# Designing a minibinder for a glyoxalase family protein

The target is a glyoxalase family protein from Labilithrix luteola.

Target sequence: MSGSYNTAFGAGFIMPRMSNVKPIPPGFHSLTPAITVEGAAEAIEFYRRAFGAEELRRFAGGGKIFHAEIRIGDSIVMLTDAMPEWGFKSPKQVGGISSSLMFYCPDADAVFKRAVEAGATVASPLDNVFSGQRYGAVICPWGHRWAIATQREDLSDAEVQKRMDDWMASIPKKD

Starting binder sequence: SSSSSSSLSADEFLDLMKALLKVLKKMAKKDPNGGSSGASFSPLMDKMKSGMKSFKKNPGDPEALKELKDVFKEALYAFR

Predicted starting complex, target first:
Amino acid sequence: MSGSYNTAFGAGFIMPRMSNVKPIPPGFHSLTPAITVEGAAEAIEFYRRAFGAEELRRFAGGGKIFHAEIRIGDSIVMLTDAMPEWGFKSPKQVGGISSSLMFYCPDADAVFKRAVEAGATVASPLDNVFSGQRYGAVICPWGHRWAIATQREDLSDAEVQKRMDDWMASIPKKD
Amino acid sequence: SSSSSSSLSADEFLDLMKALLKVLKKMAKKDPNGGSSGASFSPLMDKMKSGMKSFKKNPGDPEALKELKDVFKEALYAFR
Repeated sequence: MSGSYNTAFGAGFIMPRMSNVKPIPPGFHSLTPAITVEGAAEAIEFYRRAFGAEELRRFAGGGKIFHAEIRIGDSIVMLTDAMPEWGFKSPKQVGGISSSLMFYCPDADAVFKRAVEAGATVASPLDNVFSGQRYGAVICPWGHRWAIATQREDLSDAEVQKRMDDWMASIPKKD
Repeated sequence: SSSSSSSLSADEFLDLMKALLKVLKKMAKKDPNGGSSGASFSPLMDKMKSGMKSFKKNPGDPEALKELKDVFKEALYAFR
């Protein structure tokens, strides 16, 4: 039996049933965030309360979560417990973070409120911004930054640029 | 405040190795092509089994321990 599909050798070979393995697994997109947290079991519960996260799978042992996947909206986020001996360090272990995750949702006000109630701290207060979004950002208790937004207006790039220019012109000058 | 780096004893590390190997075995039974990324875990599991066998034969060998730690790291990255 050949291990290849539809070989050039013609009929008579038993071809294994082609697996329906998709290059991008169902439910994933080409880019999938992977974050490290100290205490991933507790972090998953926070993301459930704050963002409505659904735990899809968890692989754990020895008091560690080696790998977990949660769904937030239409996207999957991967999580791993901190294991700094092997380079899996949380934001707190490295002393900061240089990335942010954007959660587009139907009701940014409700999500932002729930995130703060669940224990996140405010990084950017919720506000109406140039892009026609209702936008805010929080830092979760594990040190990851989450932007939370609802698109409210469908603005052209020119319209956004004009609003940004008008806003910049309205900033009081300090003398 | 930074979290301190934890130093695992050899026994604690072997327990983590066994735990991770159990996870990979379960994943291999459910998905012979690998985990969520579609990657195969069979070569890593073979390296882990071989490394643990070698370490148990000579538990004081620092090279055996180093190789086993490297395979553990490789296995952790293979989930991604």

Every structure and binding outcome described here is a computed prediction rather than a measurement.

## Around the target's strands

Problem 1. How does F79L, in the binder's third helix, stack up against the starting design?

Solution. It comes out ahead in predicted binding and is carried forward. Leu79 lies against the same target strand residues as the phenylalanine it replaces, Phe59, Phe66 and His67, and the binder's neighboring Arg80 now also meets His67. The smaller hydrophobic side chain may fit this aromatic surface more comfortably.

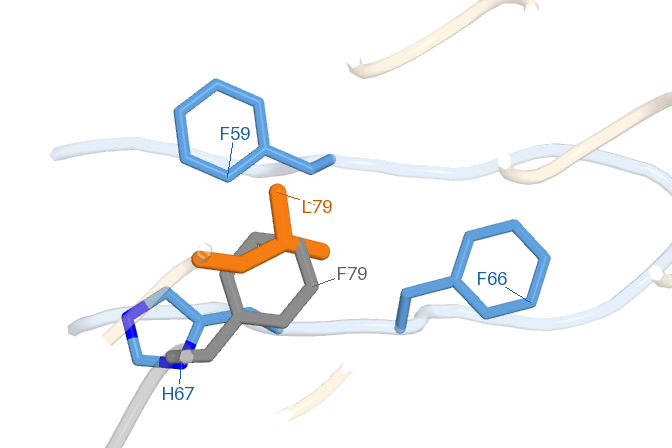
F79L beside target Phe59, Phe66 and His67, with the old side chain gray, the new one orange and target residues blue. The close-ups each come from a single predicted structure, whose polar contacts are dashed; the discussion ignores those that don't recur across predictions.

Problem 2. Is P43A, in the second helix, an improvement over the best design so far?

Solution. No, predicted binding is on par, and Pro43 stays. Neither proline nor alanine makes lasting contact with the target, which probably explains the indifference.

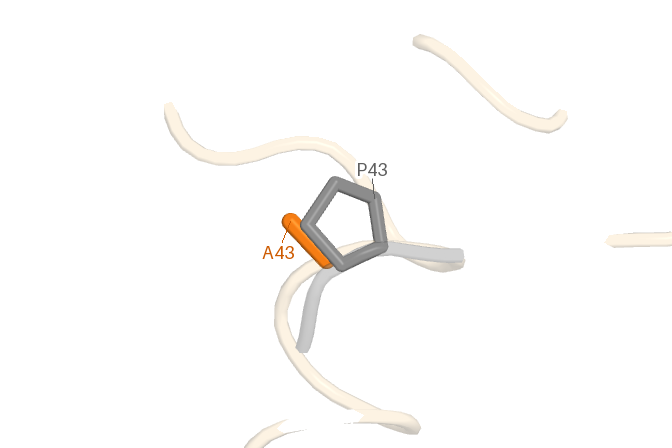
P43A, with no target residue close enough to be drawn.

Problem 3. If V23F, K69R, F72Y and L76R are made together, does binding suffer?

Solution. Yes, it is predicted to suffer badly, and the set is dropped. Beforehand, binder Val23 touches target Phe59 and Phe66, while binder Lys69, Phe72 and Leu76 cover the target loop bearing Met83, Trp86 and Phe88. The variant cannot be placed reliably on the target. Putting a charge in the hydrophobic surroundings of position 76 is a plausible cause, but this step isolates no mutation.

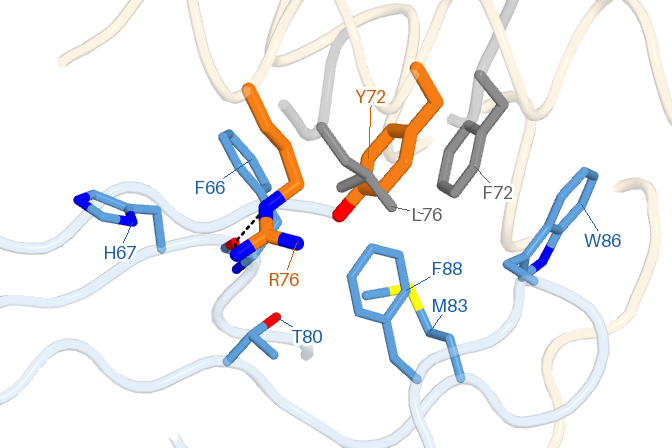
L76R and F72Y with target Phe66, His67, Thr80, Met83, Trp86 and Phe88.

Problem 4. Does L20D, in the first helix, give the binder better affinity?

Solution. No, predicted affinity is far poorer, so Leu20 remains. The leucine rests on target Phe66, whereas the aspartate variant finds no convincing binding arrangement. A carboxylate is costly to remove from water, and a phenyl ring presumably offers little compensation.

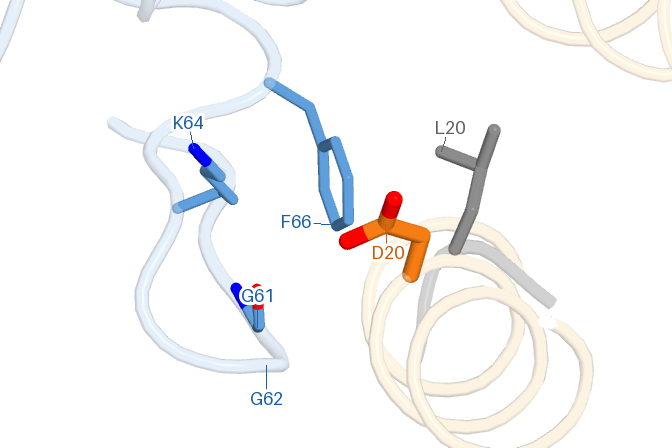
L20D, laid onto the earlier design's pose, with target Gly61, Gly62, Lys64 and Phe66.

## From the binder's loops to the target's aromatic rings

Problem 5. Is the combination of S6E, L8M, M27L and R80Q worth making?

Solution. Probably, yes. A gain in binding is predicted, and all four mutations are carried forward. In the binder's opening loop, position 6 still only grazes target Glu85, and Met8 keeps the leucine's contact with Glu85 but not with target Trp86. Binder Leu27 takes over the methionine's place on target Phe59. Binder Gln80 gives up the arginine's hydrogen bond to target Thr80 and lies against His67 and Met78.

Elsewhere, binder Phe13 reaches Glu85 and binder Leu16 and Met17 reach Trp86, while binder Lys69 loses a backbone hydrogen bond with Trp86. Broader coverage of this target loop may explain the gain, though no single mutation can be credited.

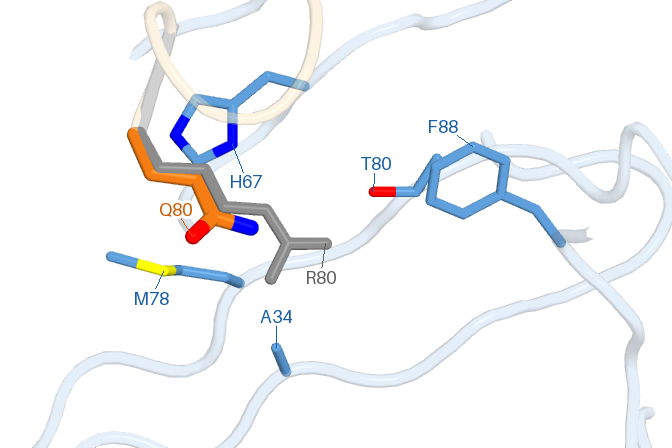
R80Q with target Ala34, His67, Met78, Thr80 and Phe88.

Problem 6. Is the M17L variant, altered in the first helix, expected to keep, gain or lose binding?

Solution. It is expected to lose some binding, and Met17 stays. Methionine reaches target Trp86, but leucine has no steady partner. Binder Met8 and Phe13 also leave target Glu85, and binder Leu68 leaves Trp86, although binder Lys69 gains a salt bridge with Glu85. Methionine's longer, flexible chain seems better able to span the gap.

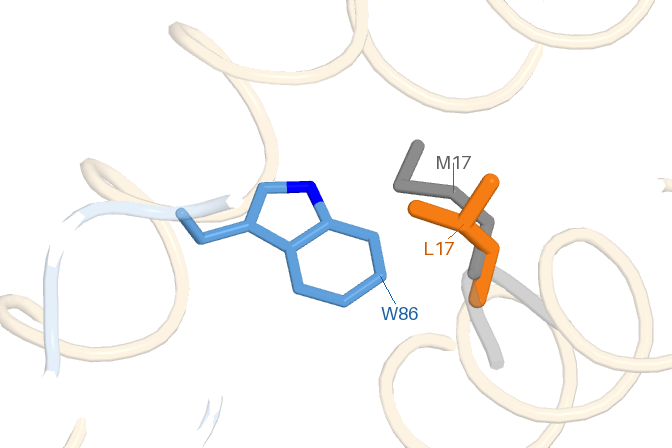
M17L with target Trp86.

Problem 7. How does A19T, in the same helix, compare with the best design so far?

Solution. It falls far behind in predicted binding and is discarded. Threonine touches target Gly61 and Phe66 just as alanine does, but binder Met17 and Leu68 lose target Trp86. Glycine lets a helix approach closely, so a larger, branched side chain here may disturb how the binder sits.

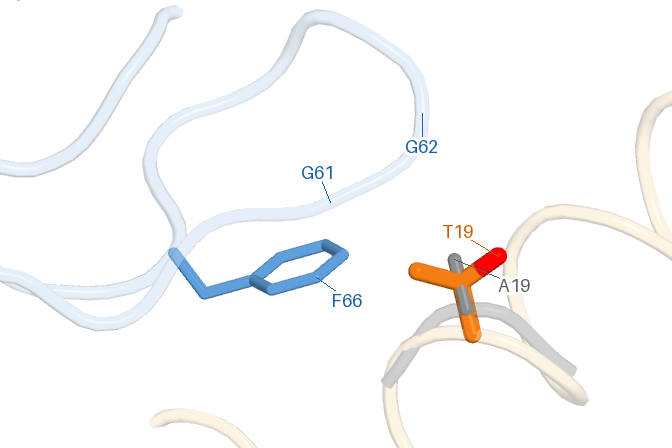
A19T with target Gly61, Gly62 and Phe66.

Problem 8. Is L79V an improvement for binding the target?

Solution. No, it is a predicted setback, and Leu79 stays. Valine only brushes target Phe59, Phe66 and His67, against which leucine sits firmly. The binder shifts: its Lys69, Lys73 and Leu76 gain interactions with target Trp86, while its Leu16 loses that ring and its Met8 and Phe13 lose target Glu85. Valine appears too short for the site.

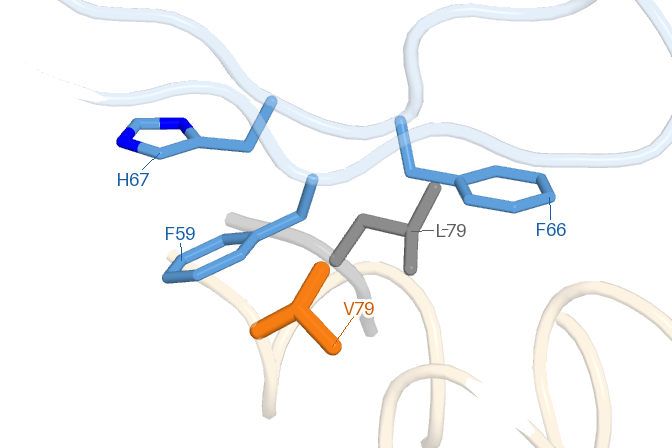
L79V with target Phe59, Phe66 and His67.

Problem 9. If M8H, A19H, L20I and F72Y are combined, does binding suffer?

Solution. Yes, severely in the prediction, and none is kept. In the best design so far, Met8 meets target Glu85, Ala19 and Leu20 share target Phe66, and Phe72 sits among target Phe66, Met83, Trp86 and Phe88. The variant has no dependable placement. Crowding at position 19 would agree with step 7, but any of the mutations could contribute.

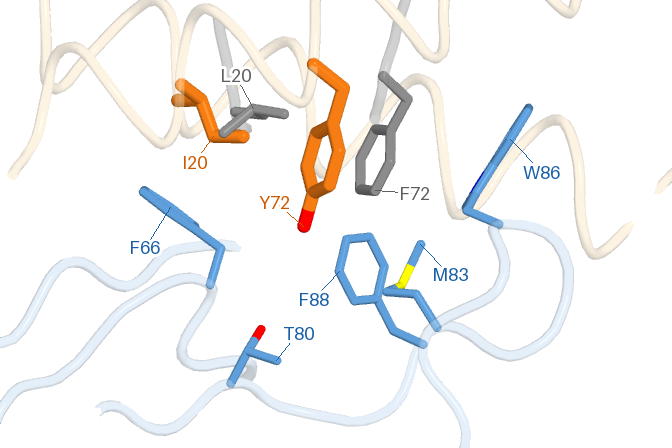
F72Y and L20I with target Phe66, Thr80, Met83, Trp86 and Phe88.

Problem 10. Does F72L, in the third helix, give better affinity than the best design so far?

Solution. No, computed affinity is far poorer, and Phe72 is retained. Its ring bridges target Phe66, Met83, Trp86 and Phe88, of which leucine reaches only Trp86. Binder Lys73 picks up Trp86, but binder Met8, Phe13 and Met17 lose contacts on that loop. The broad, flat ring apparently fills a space between strand and loop that leucine cannot.

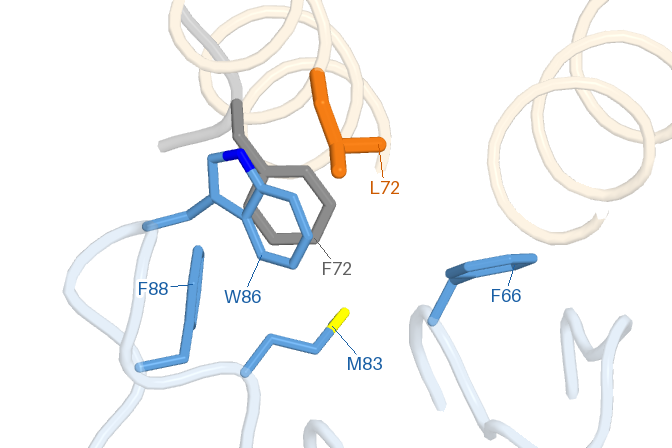
F72L with target Phe66, Met83, Trp86 and Phe88.

## Beside the target's Glu85 and His67

Problem 11. Is F13R, in the first helix, worth making?

Solution. Probably, yes. Binding is predicted to improve, and this becomes the best design so far. Phenylalanine simply lies against target Glu85 and Trp86, whereas arginine keeps the Trp86 contact and forms a salt bridge with Glu85. Binder Lys69 also trades a hydrogen bond to the Glu85 backbone for packing and a salt bridge with that residue. Arginine likely suits the spot because it can rest on a ring while pairing with an acid.

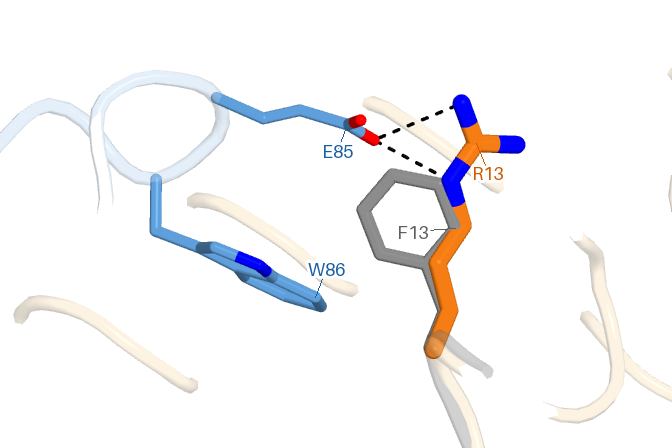
F13R with target Glu85 and Trp86.

Problem 12. Is the binder expected to keep, gain or lose binding with Q80R at its C-terminus?

Solution. It is expected to keep about the same binding, so Gln80 stays. Both side chains lie against target His67 and Met78. Charge seems to matter little here, which hints that R80Q did not drive the gain in step 5.

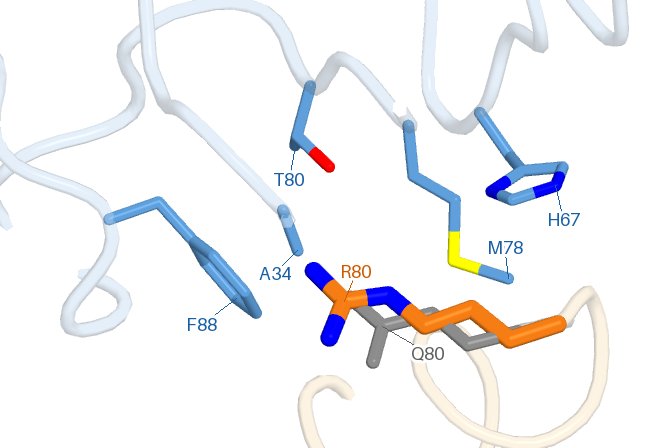
Q80R with target Ala34, His67, Met78, Thr80 and Phe88.

Problem 13. How does R13I stack up against the best design so far?

Solution. It is behind in predicted binding, and Arg13 stays. Isoleucine still touches target Trp86 but cannot form a salt bridge with Glu85. Binder Lys69 also reverts from its salt bridge to the backbone hydrogen bond, and binder Leu68 loses Trp86. Since phenylalanine and isoleucine both trail arginine, the positive charge is probably what helps.

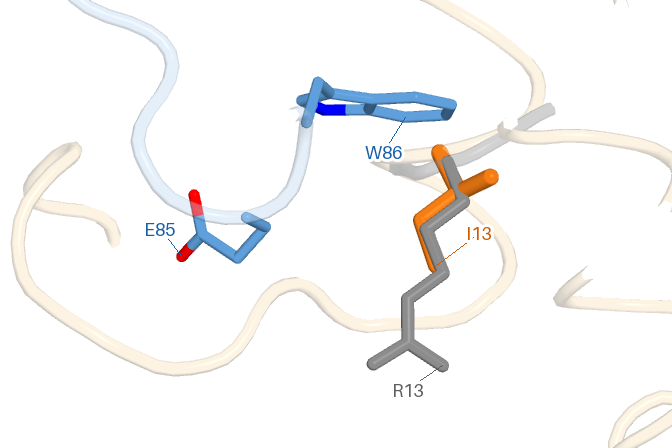
R13I with target Glu85 and Trp86.

## Along the binder's first and third helices

Problem 14. Is the variant with S3I, L27Q, F72L and L79M an improvement?

Solution. No, it is a large predicted setback and is not kept. Binder position 3 has no stable target contact either way, Gln27 still meets target Phe59, and Met79 keeps the leucine's partners. Leu72 holds target Trp86 but loses Phe66 and Met83. Binder Leu16 gains Met83, while binder Met17 and Lys73 lose target Trp86 and Phe88, respectively. F72L is very damaging alone in step 10, so it could account for the result without clearing the others.

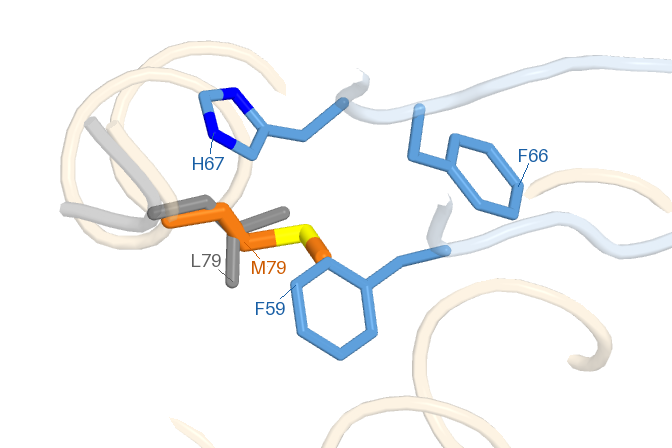
L79M with target Phe59, Phe66 and His67.

Problem 15. If L79V is made now that the binder carries Arg13, does binding suffer?

Solution. Yes, predicted binding suffers, and Leu79 again stays. Leucine's packing against target Phe59, Phe66 and His67 gives way to glancing contact with target Arg57, Phe59 and His67, and binder Gln80 loses target Met78. As in step 8, valine seems to lack the reach.

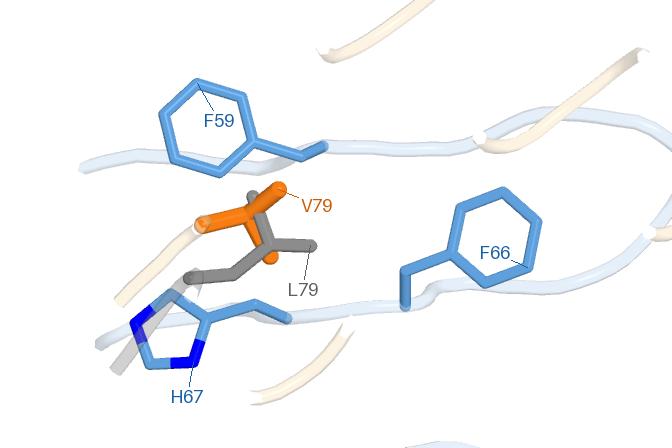
L79V with target Phe59, Phe66 and His67.

Problem 16. Does K73L, in the third helix, give the binder better affinity?

Solution. No, modelled affinity is poorer, and Lys73 remains. Leucine adds target Trp86 to the lysine's contact with Phe88, and binder Leu16 gains target Met83. However, binder Arg13 loses its salt bridge with target Glu85, binder Lys69 stops packing there, and binder Met17 loses Trp86. The extra hydrophobic contact may come at the expense of a better fit along the loop.

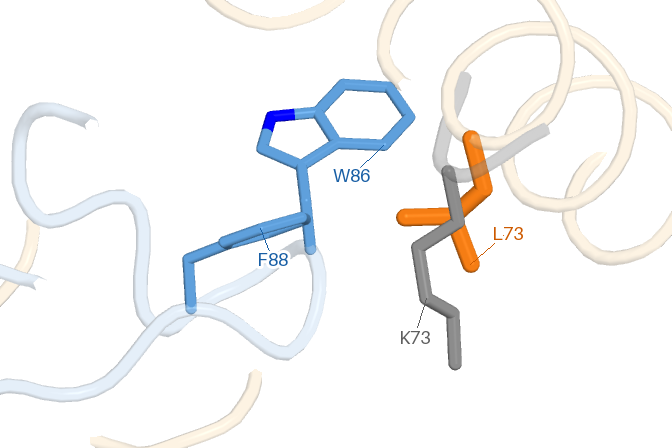
K73L with target Trp86 and Phe88.

Problem 17. Are R13I, L16F, A19V and V23M, all in the first helix, worth making together?

Solution. Probably not. Binding is predicted to fall sharply, and the set is dropped. Before the change, binder Arg13 pairs with target Glu85, and binder Leu16, Ala19 and Val23 surround target Phe66. Afterward, no trustworthy complex emerges. Losing the charge while enlarging closely packed side chains could explain this, but the effects cannot be separated.

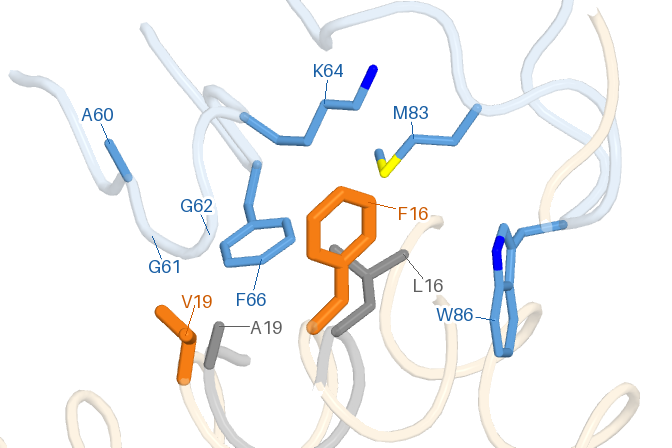
L16F and A19V, laid onto the earlier design's pose, with target Ala60, Gly61, Gly62, Lys64, Phe66, Met83 and Trp86.

Problem 18. Is a variant with A19Y, V23I, F72W and L79T expected to keep, gain or lose binding?

Solution. It is expected to lose a great deal and is set aside. Binder Ala19, Val23, Phe72 and Leu79 all touch target Phe66, and with them replaced, the binder's position is uncertain. Extra bulk at 19 and a short side chain at 79 echo earlier losses, though neither is isolated here.

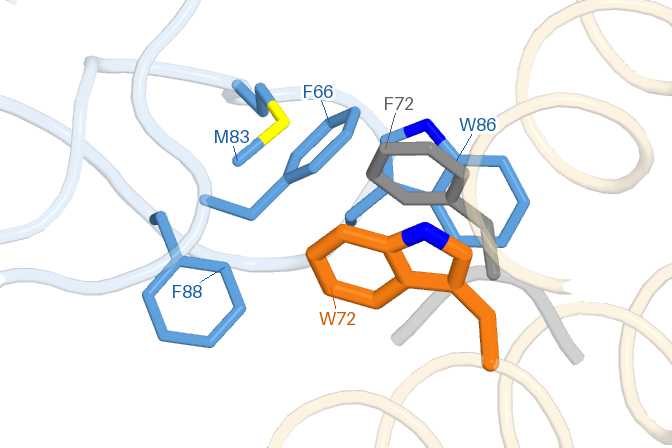
F72W with target Phe66, Met83, Trp86 and Phe88.

## The whole interface

The best design overall comes from step 11 and carries S6E, L8M, F13R, M27L, F79L and R80Q. Its predicted binding is far better than that of the starting design, and its interface is modelled with confidence.

Final binder sequence: SSSSSESMSADERLDLMKALLKVLKKLAKKDPNGGSSGASFSPLMDKMKSGMKSFKKNPGDPEALKELKDVFKEALYALQ

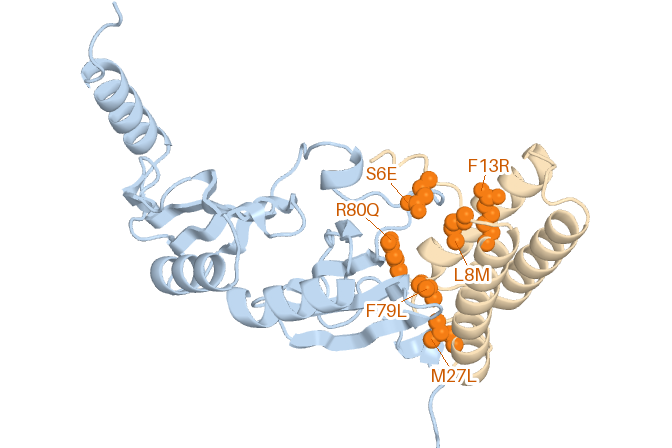
The whole final complex, with the target pale blue, the binder pale orange and side chains that differ from the start as orange spheres.

The predictions favor a closely fitted hydrophobic face over the target's Phe59 and Phe66. On the binder, that means a small alanine at 19, leucines at 20 and 79, and a phenylalanine at 72 reaching across to target Met83 and Trp86. Binder Leu16, Val23, Leu27 and Leu76 complete this face, and binder Asp31 forms a salt bridge with target Arg17, though none of these is tested alone.

At the target's Glu85 and Trp86, the predictions favor long side chains and positive charge: binder Arg13 and Lys69 pair with the acid, and binder Met17 reaches the ring. Binder position 80 accepts glutamine or arginine, and position 43 proline or alanine.

The changes they disfavor in the binder are added bulk at 19, an acid at 20, loss of the ring at 72, a short side chain at 79, a hydrophobic replacement for Arg13, and leucine at 17 or 73.